# Reading a minibinder's interface with LptE

The target is LptE, the lipopolysaccharide-assembly lipoprotein, from Candidatus Pelagibacterales. The site combines a loop near its N-terminus, two helical segments and its C-terminal tail.

Target sequence: MKKFLLIFAFILTSCGYQPIYVNKSLNTLEFAKINIDGDREINRKIINSLSFKENEFNDTLNNLLIKSSYEIQETSKNSKGQVQSYRSIITVKLIINNNRETILNKNFLKDFSYANKDNKFELVQYQNDIKNNLINKIIEDIVLFINLQ

Starting binder, 89 residues: SIKFIAVVIHAAEKMINRAEKNQPLSKNKLRRIQHLLKRLQKRVKKLEKEVRKSSASSKEKKRQLRELKKMKKKIKRLMKKVKKLLKQQ

Structure prediction before any mutation:
Amino acid sequence: MKKFLLIFAFILTSCGYQPIYVNKSLNTLEFAKINIDGDREINRKIINSLSFKENEFNDTLNNLLIKSSYEIQETSKNSKGQVQSYRSIITVKLIINNNRETILNKNFLKDFSYANKDNKFELVQYQNDIKNNLINKIIEDIVLFINLQ
Amino acid sequence: SIKFIAVVIHAAEKMINRAEKNQPLSKNKLRRIQHLLKRLQKRVKKLEKEVRKSSASSKEKKRQLRELKKMKKKIKRLMKKVKKLLKQQ
């Protein structure tokens, strides 16, 4: 009896996530308002790549909030205290709401770990390339999340 | 718009190619991709109609229709890949 109650509680709390927002017509998505927070480059690339449109004239449209972050962590050091490796991390949160409730709240995370470079100019260029790659992977995930159902 | 559809096709292509090489997908996921590809096919046909009816110049219409024709060919190829992956299950 106690094991049955625990299983029943899991069933009640585990209401399987289903996408609330479905783009059945595969049209460009419009929002009454698009708000961004965090990394401007990441947010701009997401909006442009997905062709999100803002249309304040139609008050039946939902609102979009994009929250992004970009972080570089030092992940190891040698015996002299010099950084040996890094981890670049991009997170993006998509929030779609209307005046009454949050319809969608989805997080996306991509990261990549890599060794330091002796030349700082080469390191910065490599980090920029990694950032761009991670942004593209996030965009792919968002595209499929919105359109796959 | 044509640009948006290209982005969706590209994302689907990347997922299918990864599934072929080293990242197998569940049967349910493959069926969802198959449905997406069918929806893309219908959307491209609708875009072709819209382009033919548009007020764009003859030169611009030719460019857009050529791009849509390339998309149709890519969608057909991707549908064959998904069908093959589903049979391998």

Binder helix 1 runs from target Leu26 and Asn27 in the loop to Glu140, Val143 and Leu144 on a helix. Binder helix 2 meets the same loop and the tail, Leu148 and Gln149. Nothing here is measured; all structures and outcomes are computed predictions. Each mutant is built on the best design so far, called the reference.

## p.Phe4Tyr/p.Lys14Arg

Does this mutant bind more tightly than the starting design? Yes, it is predicted to. On binder helix 1, Tyr4 keeps phenylalanine's packing against target Leu26 and Asn27, reaches Thr28, and adds hydrogen bonds to Asn23 and Asn147. Binder Arg14 preserves lysine's salt bridge to target Glu140. The new hydroxyl plausibly helps, though neither substitution is tested alone. Both enter the reference.

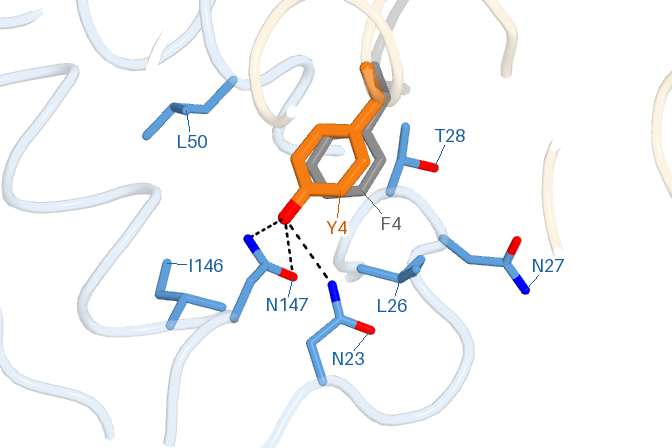
The p.Phe4Tyr substitution, old side chain gray and new orange, with target Asn23, Leu26 and Asn147 in blue. Throughout, dashed lines are the polar contacts of just the one model drawn; some don't hold up in repeat predictions, and the text doesn't count them.

## p.Met15Phe/p.Arg43Leu

Would this mutant outcompete the reference? No, it is expected to lose badly. Binder Phe15 contacts target Leu144 as methionine does. On helix 2, Leu43 keeps target Leu26 but cannot make arginine's hydrogen bond to Asn27. The binder shifts, and its Tyr4 and Arg39 both lose their bonds to target Asn23.

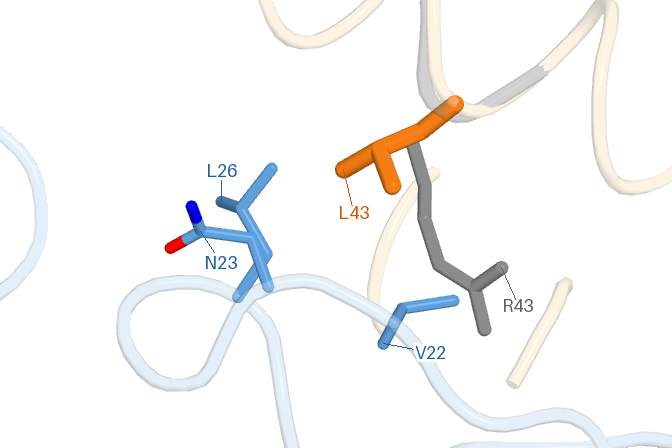
The p.Arg43Leu substitution near target Asn23 and Leu26, with the old binder laid onto the new pose.

## p.Ser1Met/p.Lys29Ile/p.Arg39Val

Do these substitutions weaken or strengthen binding? They weaken it, in the model. Binder positions 1 and 29 make little contact before or after. Arg39, on helix 2, bonds to the target backbone at Asn23 and Asn147, whereas valine only rests against Ser25 and Leu26. Losing that polar bridge may contribute.

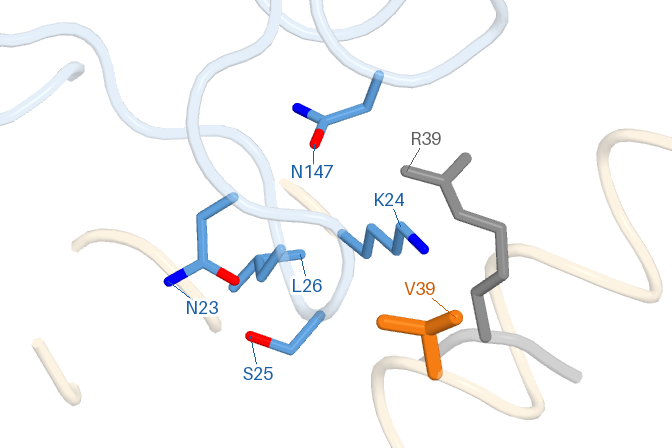
The p.Arg39Val substitution beside target Asn23, Ser25, Leu26 and Asn147.

## p.Arg32Leu/p.Leu36Ile

If we make this pair on helix 2, does binding suffer? Yes, predicted binding suffers severely. In the reference, binder Arg32 and Leu36 both lie against target Leu148, and Leu36 also meets Asn147. Lost charge or altered branching could spoil that fit, but the mutant cannot be placed reliably, so its contacts are unknown.

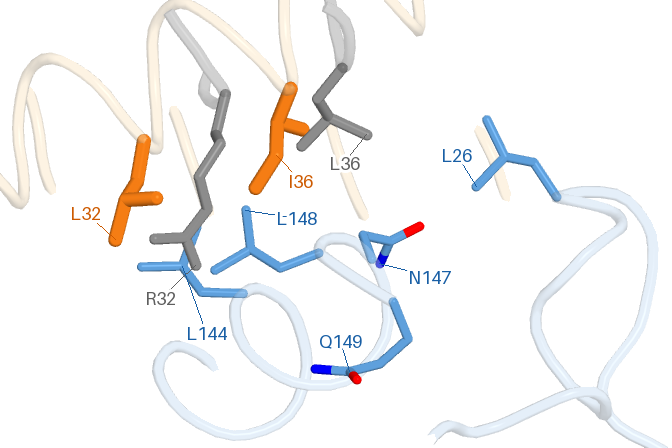
The p.Arg32Leu/p.Leu36Ile substitutions with target Asn147, Leu148 and Gln149.

## p.Lys3Leu/p.Ala12Phe/p.Arg32Phe

Is this a neutral change? No, it is computed to be highly detrimental. The substitutions remove binder Lys3, which bonds to the backbone of target Asn48, enlarge Ala12, which grazes target Leu144, and replace Arg32 beside target Leu148. No dependable arrangement emerges, so we cannot apportion the blame.

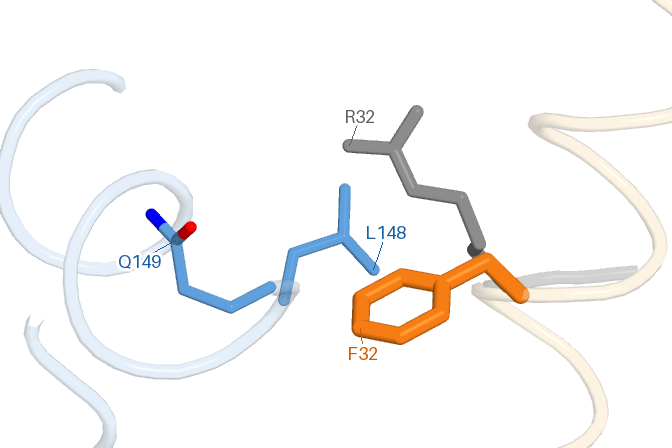
The p.Arg32Phe substitution near target Leu148 and Gln149, with the mutant laid onto the reference pose.

## p.Ser1Gln/p.Tyr4Leu

What should we expect from this pair? Predicted binding is greatly impaired. Binder position 1, in a loop, only brushes the target either way. Leu4 touches target Leu50 but gives up tyrosine's loop packing and both hydrogen bonds, suggesting that hydrophobicity alone is insufficient here.

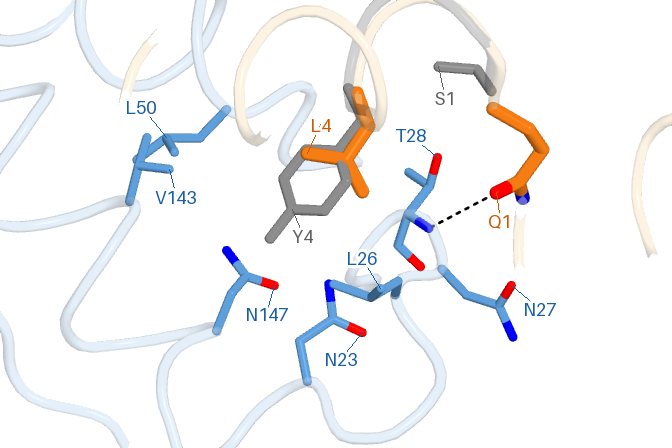
The p.Ser1Gln/p.Tyr4Leu substitutions with target Asn23, Asn27, Leu50 and Asn147.

## p.Leu40Asn/p.Arg43Tyr

Does this mutant hold the target more tightly than the reference? No, less tightly, by prediction. Binder Leu40 and Arg43 both cover target Leu26, and the arginine bonds to Asn27. Neither replacement keeps a lasting contact. Polar asparagine probably suits a leucine neighbour poorly, and tyrosine lacks arginine's flexibility.

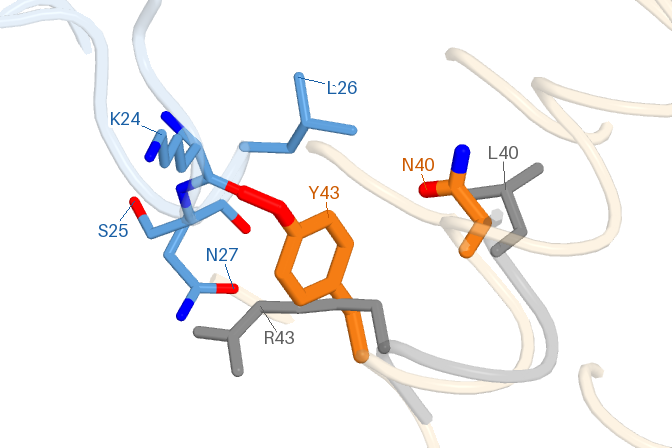
The p.Leu40Asn/p.Arg43Tyr substitutions beside target Leu26 and Asn27.

## p.Tyr4Ser/p.Arg39Gln

Would this mutant beat the reference to the target? No, the model has it losing by a wide margin. Binder Ser4 falls out of contact, Gln39 only skims the surface, and the binder moves. Both shorter side chains are polar, yet neither links target Asn23 to Asn147 as the originals do, so reach seems to matter.

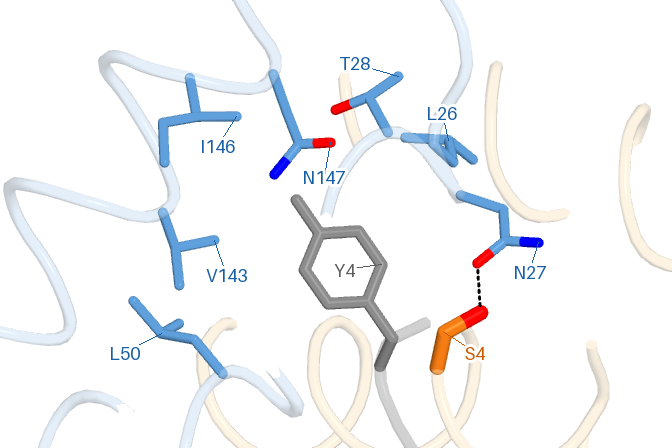
The p.Tyr4Ser substitution with target Leu26, Asn27 and Asn147.

## p.Tyr4Val/p.Arg39Glu

Does this pair strengthen binding or weaken it? It sharply weakens modelled binding. Binder Val4 retains only target Asn27, and Glu39 disengages. Neither side chain can donate a hydrogen bond, and glutamate's negative charge should be a poor match for the backbone carbonyls that arginine engages.

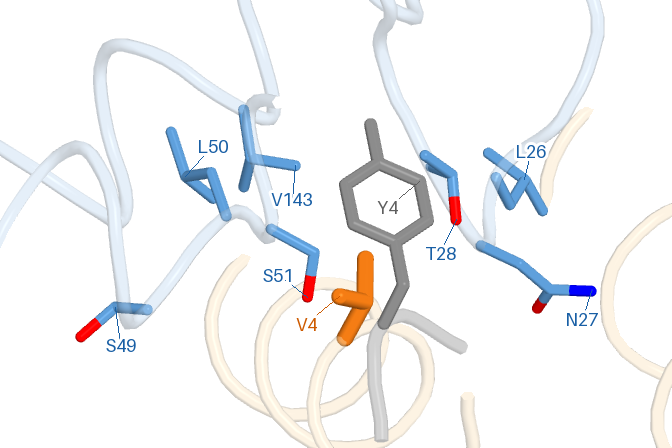
The p.Tyr4Val substitution with target Leu26, Asn27 and Leu50.

## p.Val7Leu/p.Ala11Val

Would binding suffer with these larger residues on helix 1? No, it is predicted to improve. Binder Leu7 keeps target Val143 and also reaches Leu50. Val11 meets the same target residues as alanine, Glu140, Val143 and Leu144, with more nonpolar surface. Together they probably fill the space better, and both join the reference.

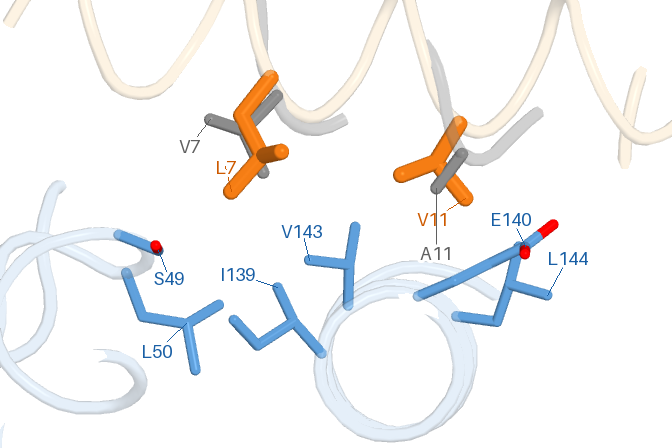
The p.Val7Leu/p.Ala11Val substitutions with target Leu50, Glu140, Val143 and Leu144.

## p.Met15Leu/p.Lys29Met/p.Ile33Val

Is this trio neutral for binding? No, the computed effect is beneficial. Binder Leu15 stays on target Leu144 and Met29 on target Leu148, which the smaller Val33 now scarcely reaches. Elsewhere, binder His35 gains packing with target Gln149, and Arg39 adds a backbone bond to target Lys24. Helix 2 may settle more snugly, but no single substitution can take the credit. All three carry forward.

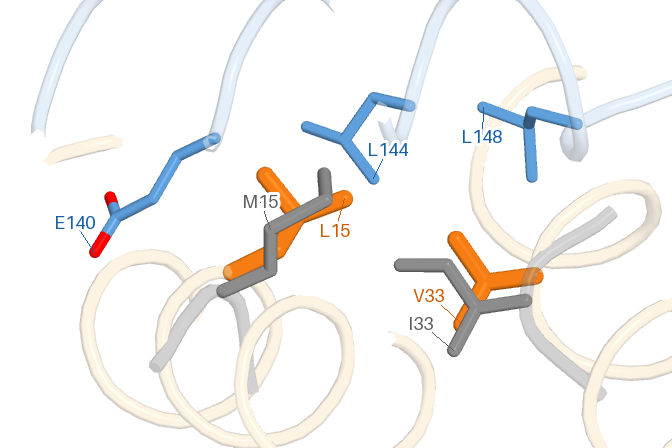
The p.Met15Leu/p.Ile33Val substitutions with target Leu144 and Leu148.

## p.Asn28His/p.Arg43Lys

How should this mutant compare with the reference? Expected binding is comparable, and the reference stands. Binder position 28 stays off the interface. Lys43 reproduces arginine's contacts with target Leu26 and Asn27 and adds a backbone bond to Ser25, so either long, positive donor appears to serve.

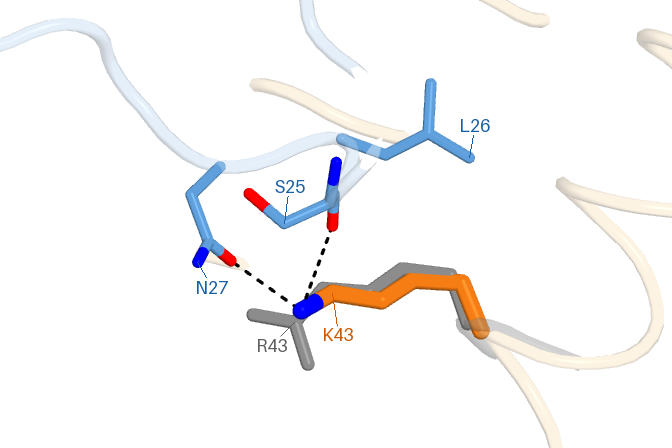
The p.Arg43Lys substitution with target Ser25, Leu26 and Asn27.

## p.Ala6Gly/p.Arg32Lys

Does this mutant bind more tightly? No, about as tightly in the model, so it is not adopted. Binder position 6 has no stable contact either way. Lys32 still lies against target Leu148 and Gln149, although binder positions 32 and 35 lose their hydrogen bonds to Gln149. Those bonds seem dispensable.

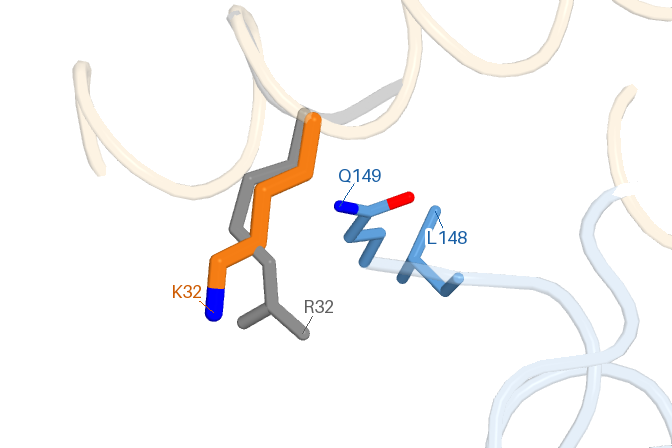
The p.Arg32Lys substitution with target Leu148 and Gln149.

## p.Leu7Met/p.Leu40Ala

Could this mutant displace the reference from the target? No, it is predicted to fall far behind. Binder Met7 keeps target Val143 but loses Leu50, while Ala40 hardly reaches target Leu26. Thinner hydrophobic packing at both positions is a plausible cause.

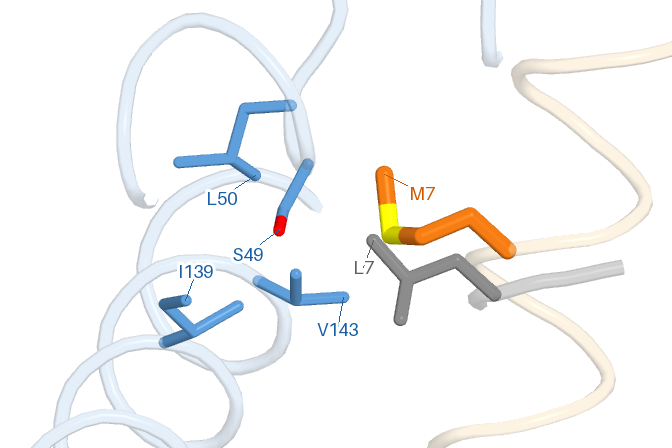
The p.Leu7Met substitution with target Leu50 and Val143.

## p.Val11Asp/p.Arg32Lys

If we make these substitutions, does binding suffer? Yes, heavily, according to the prediction. Binder Asp11 keeps valine's neighbours but brings a negative charge beside target Glu140 and against nonpolar Val143 and Leu144. Lys32 now only grazes target Leu148. Since that lysine is tolerated in another mutant, repulsion and charge burial at position 11 are the likelier explanation.

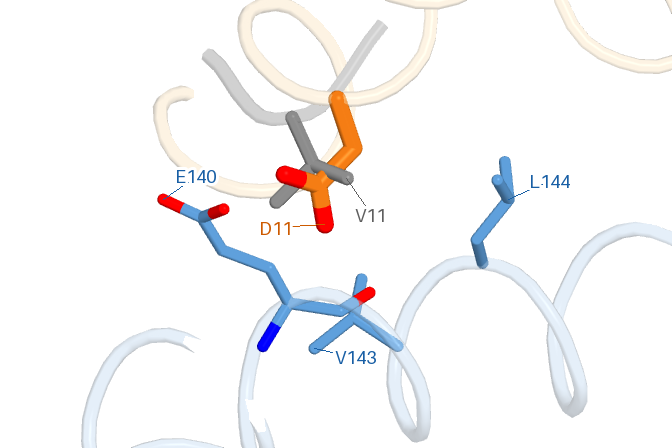
The p.Val11Asp substitution with target Glu140, Val143 and Leu144.

## p.His10Arg/p.Arg43Lys

Is this pair neutral? Yes, modelled binding is about the same, and the reference is retained. Neither histidine nor arginine at binder position 10 engages the target steadily, and Lys43 again preserves the contacts with target Leu26 and Asn27 while bonding to Ser25.

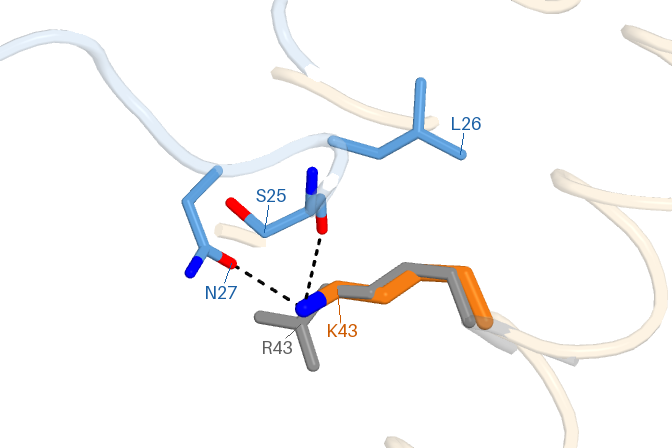
The p.Arg43Lys substitution beside target Ser25, Leu26 and Asn27.

## What does LptE want from a binder?

The best design carries p.Phe4Tyr/p.Val7Leu/p.Ala11Val/p.Lys14Arg/p.Met15Leu/p.Lys29Met/p.Ile33Val and is predicted to bind far better than the start, with a confidently modelled interface.

Final sequence: SIKYIALVIHVAERLINRAEKNQPLSKNMLRRVQHLLKRLQKRVKKLEKEVRKSSASSKEKKRQLRELKKMKKKIKRLMKKVKKLLKQQ

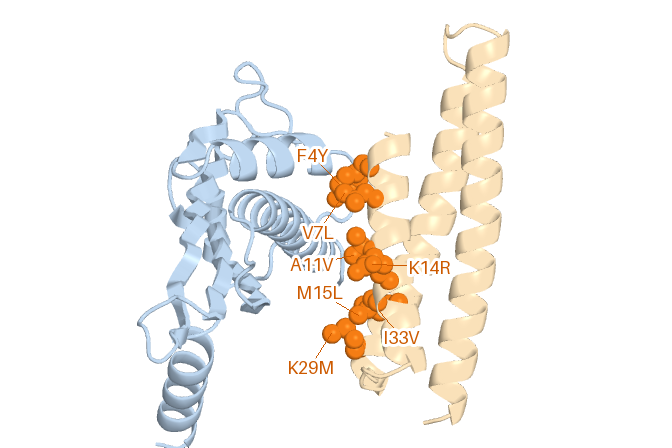
The final complex, with the target pale blue, the binder pale orange and the substituted side chains as orange spheres.

The predictions favor two polar bridges between target Asn23 and Asn147, supplied by binder Tyr4 and Arg39. Along helix 1, they favor aliphatic Leu7, Val11 and Leu15 over target Leu50, Val143 and Leu144, with a positive residue at position 14 facing target Glu140. Along helix 2, they favor Met29 and Leu36 against target Leu148, Leu40 against target Leu26, and arginine or lysine at positions 32 and 43.

Because the substitutions come in groups, rules for single positions remain inferences. Still, the predictions argue against giving up the ring at binder position 4, shortening Arg39, putting an acid at 11, making 40 small or polar, and trading the positive side chains at 32 or 43 for leucine or an aromatic residue.